The starting design is a 118-residue nanobody (VHH) that rests all three CDR loops on a largely hydrophobic set of strands in its target, the Radical SAM core domain of tRNA-2-methylthio-N(6)-dimethylallyladenosine synthase from Malacoplasma penetrans.

Target sequence: RTNNLKGFVNVMYGCDKFCTYCIVPMTRGKIRSRRKEDILDEVHQMISEGYKEVTLIGQNVNSYGIDFDNGENYLFNNLLEDVAKTGIERVRFTTSNPWNFTRSIVDTMKKYPNIMPHIHLPIQSGDETILKKMNRPMKIGDYIDLVDYIRANIPNCSITTDLIVGFPNETKEQFNKTLELYKRIEFDNAFTFIYSKRDGTVAAIIPDEIPLSEKKERLQELNEMVKTFSKK

Starting nanobody: EVQLVESGGGVVQPGGSLRLSCAASGFVSDLFNMYWYRQAAGIERELIATIDVLGRTKYVDSVKGRFTISRDNSENTMYLQMNSLRAEDTGLYYCARSLIFAPDYKYWGQGTLVTVSS

Numbering is sequential along each chain, with no antibody scheme applied. All structures here are predicted, and each outcome comes from comparing computed interfaces rather than from measurement.

The nanobody gathers Val2, Phe27, Phe32, Leu99 and Tyr107 around the target's Phe191, while its Asp30, Leu31, Val53 and Leu54 cover the target's Phe8. In CDR3, Ile100 and Phe101 lie against target Ile57, Asp104 meets target Ile23 and Arg198, and Tyr105 and Tyr107 share target Phe193. Each new design is made from, and compared with, the best so far: the incumbent.

The first design carries F27I+L99S and is predicted to bind more weakly. In the incumbent, Phe27 of CDR1 spans the target's Thr160, Asn189, Ala190 and Phe191, and Leu99 of CDR3 also touches Phe191. With both side chains reduced, the nanobody cannot be placed reliably. Thinner cover over Phe191 is a plausible cause, but the blame cannot be divided between the mutations.

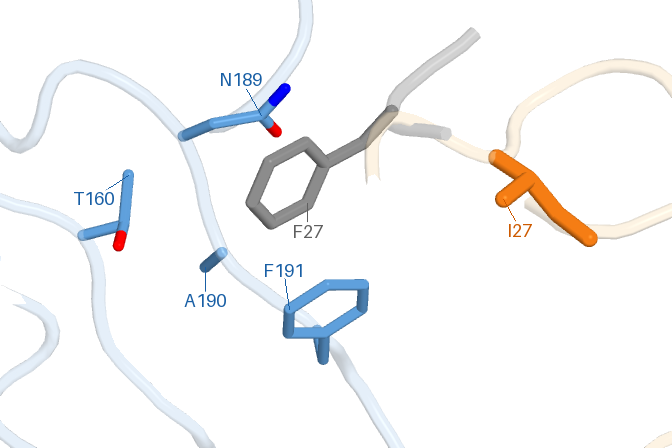
F27I beside target Thr160, Asn189, Ala190 and Phe191, with the old side chain gray, the new one orange and the target's residues blue. Throughout, dashed lines are the polar contacts of just the one model drawn; only those that persist from model to model count as bonds in the text.

Computed binding goes down with Y105I, in CDR3. The tyrosine lies against target Phe193 and hydrogen-bonds to the backbone of target Tyr21, in a loop. Isoleucine is hydrophobic too, but has neither the reach nor the hydroxyl to do both jobs, which may be why no dependable complex emerges.

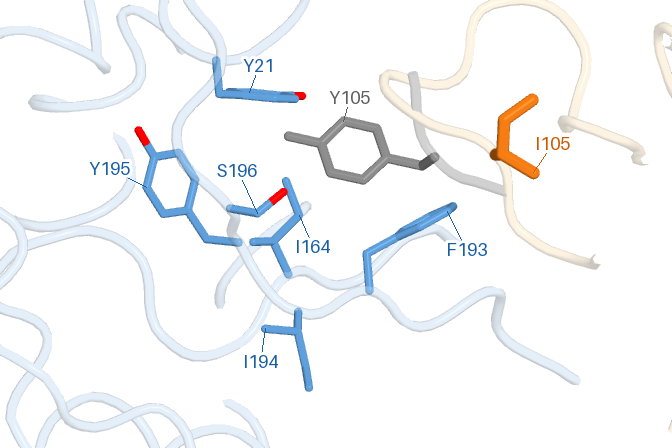
Y105I, shown with target residues including Tyr21, Phe193 and Tyr195.

L99N on its own is expected to hurt. It puts a polar amide of similar size where the nanobody's leucine meets target Phe191, and the docking becomes uncertain. An aromatic ring offers an amide little in return for shedding water, so the position probably needs a nonpolar side chain.

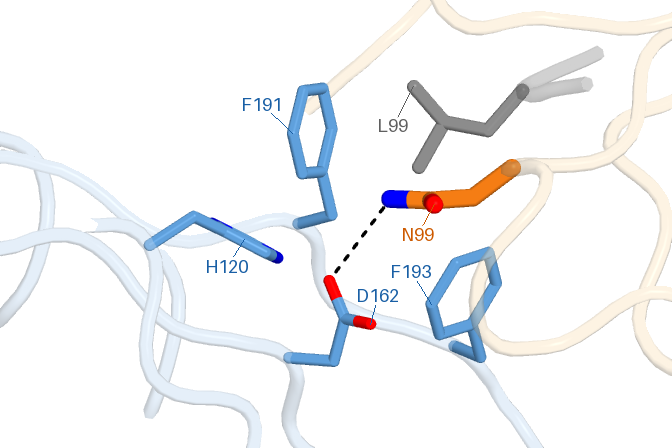
L99N among the target's His120, Asp162, Phe191 and Phe193.

The V28I+F101I design is inferior by the score. Val28 in CDR1 has no persistent partner on the target, whereas Phe101 in CDR3 lies along target Ile57, Gly58 and Gln59. The mutant gives no trustworthy arrangement to inspect. Loss of the ring is the likelier cause, though the pair alone cannot establish that.

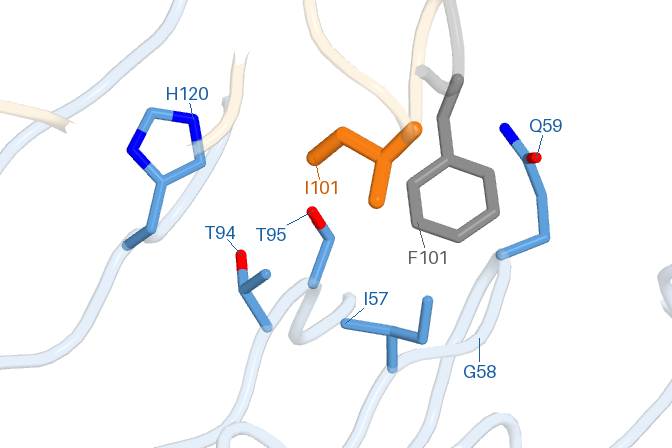
The F101I half of the pair, with target Ile57, Gly58, Gln59 and their neighbours.

With Y107A, at the end of CDR3, the nanobody is predicted to bind more weakly. Tyr107 bridges the target's Phe191 and Phe193 and hydrogen-bonds to the backbone of Thr192 between them. A methyl group can replace neither the ring nor its hydroxyl, and the prediction no longer settles on a binding mode.

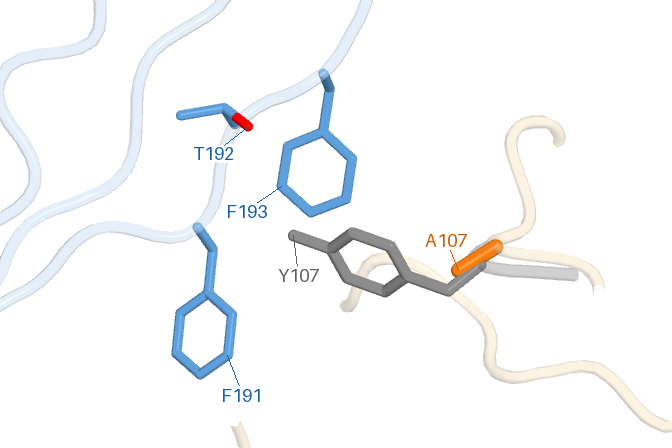
Y107A laid onto the earlier design's pose, beside target Phe191, Thr192 and Phe193.

When F101I is made alone, computed binding goes down. The ring that lay on target Ile57, Gly58 and Gln59 is gone, and the placement is again doubtful. This mutation is therefore enough to do harm without V28I. A short, branched side chain apparently cannot fill the space, however hydrophobic it is.

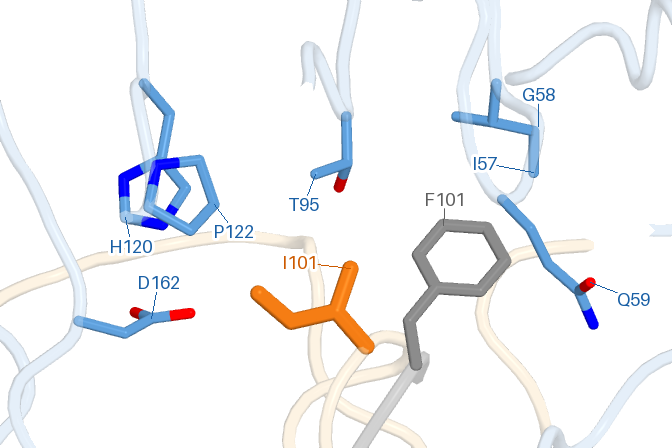
F101I alone, with target residues including Ile57, Gly58, Gln59 and His120.

L54I+I100R is expected to hurt, leaving the starting design as the incumbent. Leu54 in CDR2 normally touches target Phe8, and Ile100 in CDR3 touches target Ile57. One mutation moves a branch point, while the other brings a charge to a nonpolar contact. The charge looks the greater disturbance, but neither is tested alone and the modelled complex is too uncertain to decide.

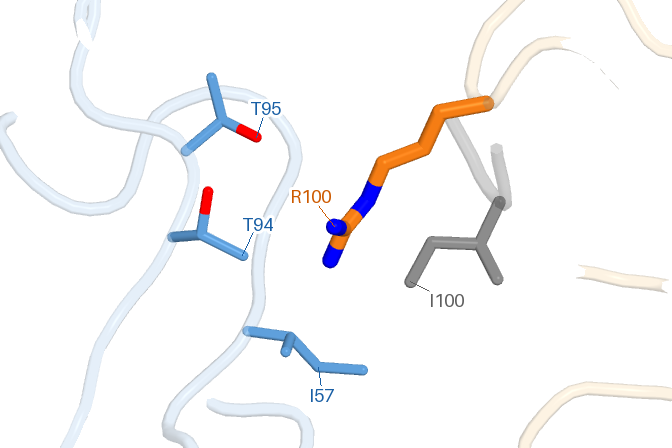
I100R laid onto the earlier design's pose, near target Ile57, Thr94 and Thr95.

V53I, in CDR2, is predicted to bind more tightly and becomes the incumbent. Valine and isoleucine both sit against target Phe8, and the extra carbon presumably makes a snugger fit with the ring. Elsewhere, the nanobody's Glu1 gains a hydrogen bond to target Asn223, so the benefit may not be entirely local.

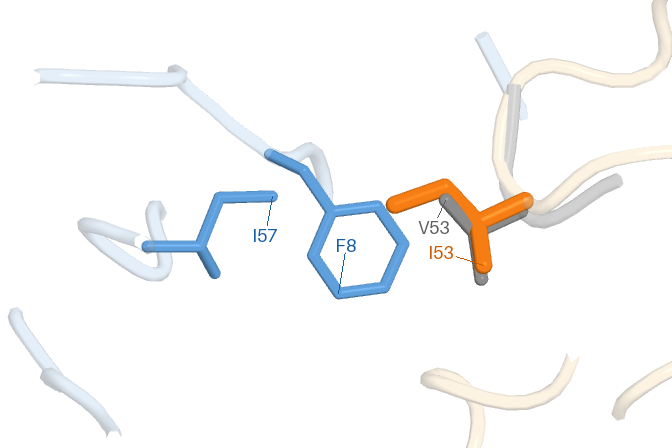
V53I next to the target's Phe8 and Ile57.

On this new background, Y107I sends computed binding sharply down. The incumbent's tyrosine hydrogen-bonds to the backbone of target Thr192 and leans on Phe193; with isoleucine, no convincing complex forms. Since alanine also does poorly, the position seems to call for the tyrosine's ring, its hydroxyl or both, and aliphatic bulk is no substitute.

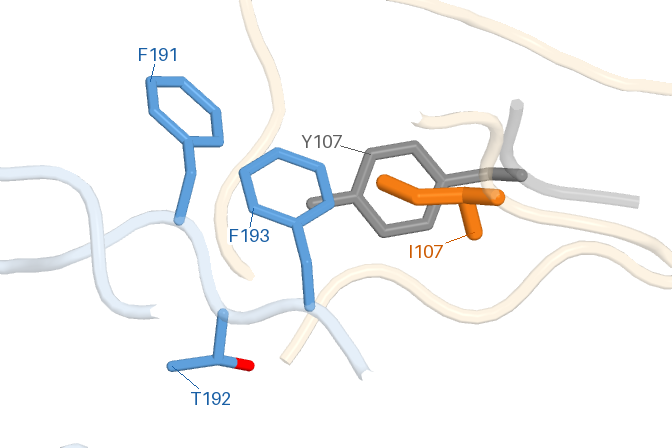
Y107I along the target strand bearing Phe191, Thr192 and Phe193.

F27R is inferior by the score. The arginine still reaches target Asn189 and Phe191 but gives up Thr160 and Ala190, and the nanobody's Val2 also comes away from Phe191. Its flexible, charged side chain appears to cover only part of the surface that the phenyl ring occupies.

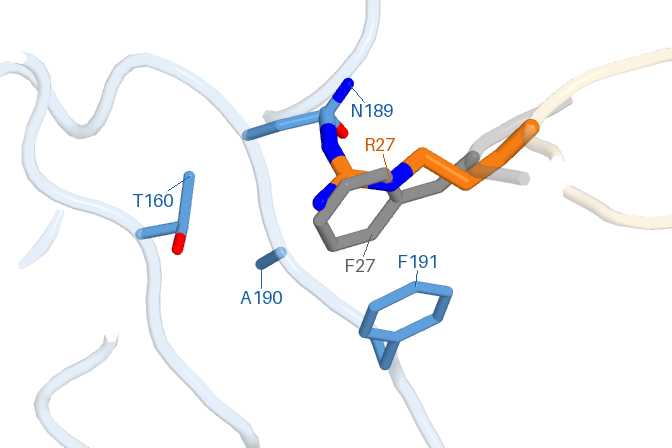
F27R with the target's Thr160, Asn189, Ala190 and Phe191.

I100W leaves computed binding about the same and is not kept. In this incumbent, Ile100 hydrogen-bonds through its backbone to target Arg28. Tryptophan retains that bond and adds packing against target Arg28, Ile57 and Gly58, while the nanobody's Asp104 gains a hydrogen bond to the backbone of target Ile23. However, neighbouring Phe101 loses its hold on target Ile57, Gly58 and Gln59. The adjacent rings seem to compete for one surface, so that gains and losses cancel.

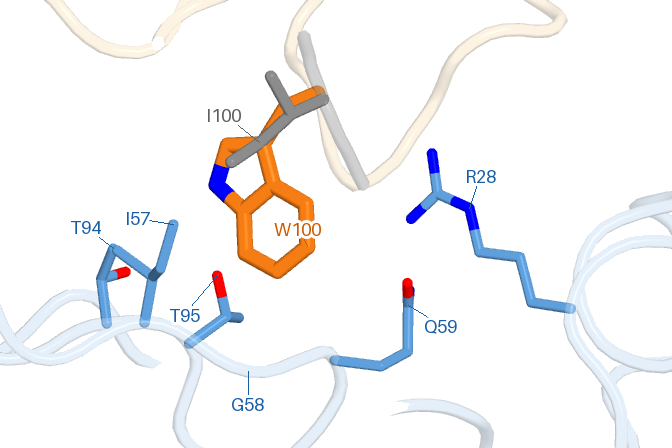
I100W among target residues including Arg28, Ile57, Gly58 and Gln59.

F101W is expected to help greatly, and it joins V53I in the incumbent. Where phenylalanine lay along target Ile57, Gly58 and Gln59, tryptophan nestles against Thr94, Thr95, His120 and Phe191. Its side chain hydrogen-bonds to target Asp162 and its backbone to target Gln59, and the nanobody's Asp104 picks up the bond to the Ile23 backbone. An indole plausibly suits this mixed site because it offers a broad face for packing and an NH for the carboxylate.

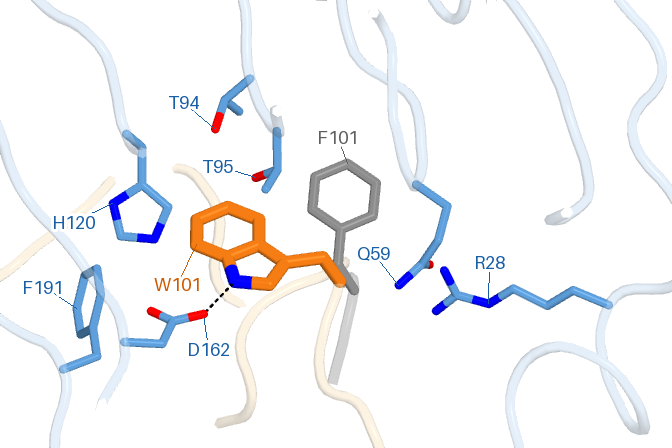
F101W with target Gln59, Thr94, Thr95, His120, Asp162 and Phe191.

The I53N design is predicted to bind far more weakly. Asparagine trades the packing on target Phe8 for a hydrogen bond to target Asn10, and the nanobody shifts. Its Leu54, Leu99 and Trp101 gain packing on target Asn10, Phe193 and Gln59 respectively, but its Val2 leaves Phe191 and its Phe27 leaves Thr160 and Asn189. The hydrophobic contact at position 53 probably helps set the whole orientation, a role the new hydrogen bond does not fill.

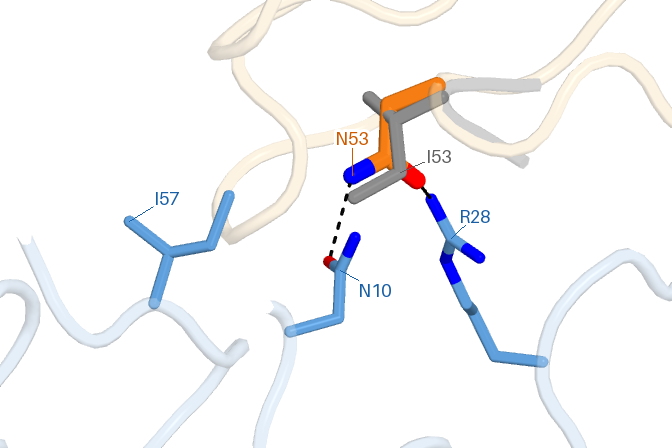
I53N with the old binder laid onto the new pose, near target Asn10, Arg28 and Ile57.

Computed binding drops steeply with W101I. Isoleucine cannot reproduce the indole's spread across target Thr94, Thr95, His120 and Phe191, nor its hydrogen bond to Asp162, and the nanobody's position becomes unresolved. The predicted order here is thus tryptophan, then phenylalanine, then isoleucine, consistent with a site that rewards a large aromatic surface.

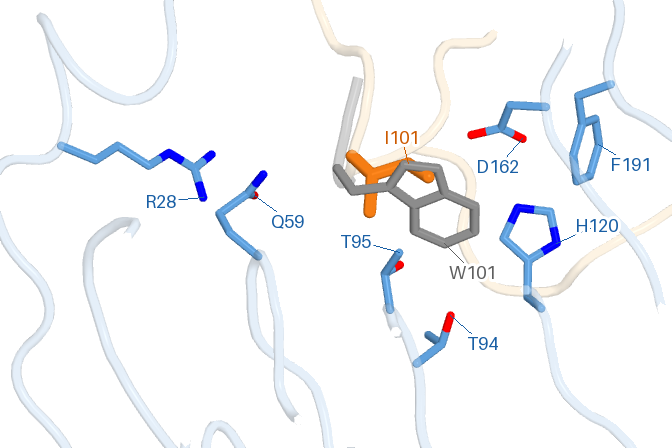
W101I amid target residues including Thr94, His120, Asp162 and Phe191.

L54M+A102L is superior by the score, and both mutations are carried forward. Met54 keeps the leucine's contact with target Phe8. In CDR3, Ala102 had no lasting contact, whereas Leu102 reaches target Asp162 and Phe193. The nanobody's Leu99 now touches Phe193 too, and its Tyr105 regains the hydrogen bond to the backbone of target Tyr21. Filling space beside Phe193 is an attractive explanation, but neither mutation is isolated, so the credit belongs to the pair.

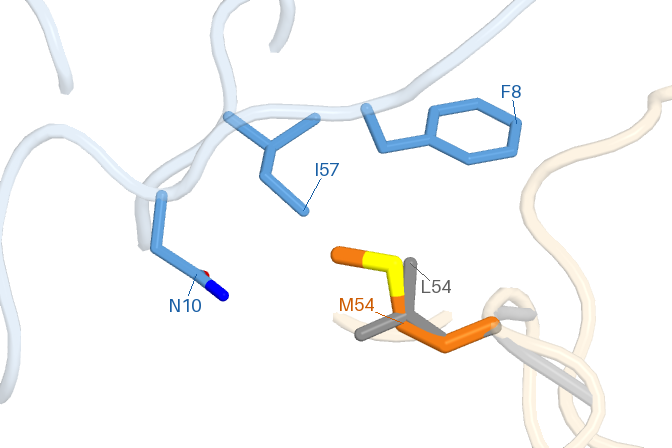
L54M beside the target's Phe8, Asn10 and Ile57.

L99M is expected to hurt. Methionine touches target Phe191 and Phe193 just as leucine does, and the nanobody's Asp104, Tyr105 and Tyr107 even gain contacts with target Cys22, Ile164 and Phe191 respectively. The contacts do not explain this result, although the more flexible methionine may cost more to hold in place.

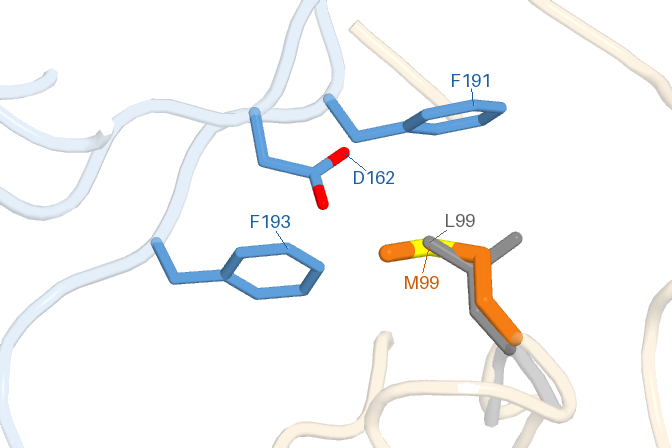
L99M near the target's Asp162, Phe191 and Phe193.

M54R+L102R is roughly level by the score, so the incumbent stands. Arg54 replaces packing on target Phe8 with hydrogen bonds to that residue's backbone and to Asn10. Arg102 keeps target Phe193 but exchanges Asp162 for Tyr21. The nanobody's Asp104 gains a salt bridge with target Arg198, while its Tyr105 leaves target Tyr21 and Tyr195 to lie against Ile194 and bond to its backbone. The new polar interactions seem only to repay what is lost.

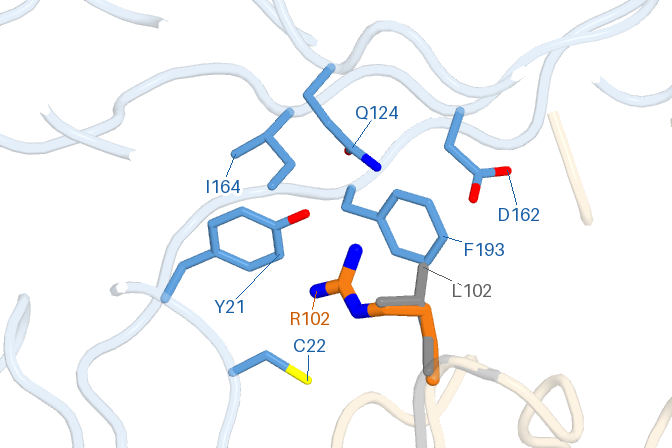
L102R with target residues including Tyr21, Asp162 and Phe193.

The best design overall is V53I+L54M+F101W+A102L. Its interface is modelled with confidence, and it is predicted to bind far more tightly than the starting nanobody.

Final sequence: EVQLVESGGGVVQPGGSLRLSCAASGFVSDLFNMYWYRQAAGIERELIATIDIMGRTKYVDSVKGRFTISRDNSENTMYLQMNSLRAEDTGLYYCARSLIWLPDYKYWGQGTLVTVSS

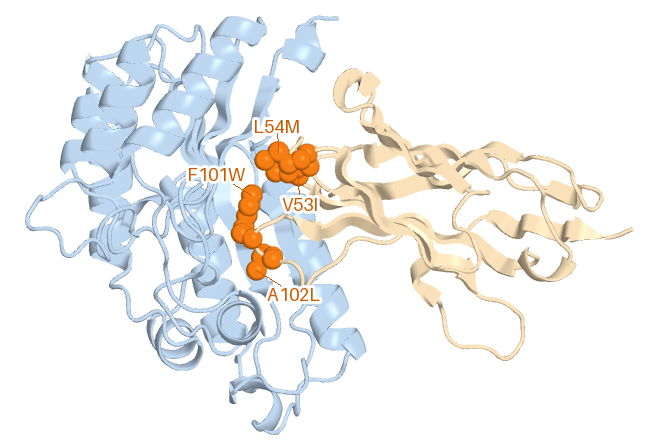
The whole final complex, with the target pale blue, the nanobody pale orange and the side chains that differ from the start as orange spheres.

Against this target, the predictions favor a binder that covers the strand residues Phe8, Phe191 and Phe193 with well-fitted hydrophobic side chains, supported by aromatic residues that also make hydrogen bonds. The clearest preference is for tryptophan at binder position 101, packed against target His120 and Phe191 and bonded to Asp162. Tyrosines at binder positions 105 and 107 likewise combine packing on Phe193 with bonds to the target backbone. Around Phe191, the binder is best served by phenylalanine at 27 and leucine at 99, and against Phe8 by isoleucine at 53. Positions 54 and 102 are more accommodating: methionine and leucine are favored together, and a pair of arginines does about as well.

The predictions argue against replacing the binder's interface aromatics with smaller aliphatic residues, against asparagine at 53 or 99 and arginine at 27, and even against methionine at 99. Nor do they reward added contacts as such: tryptophan at 100, which gains packing as its neighbour loses it, brings no computed benefit.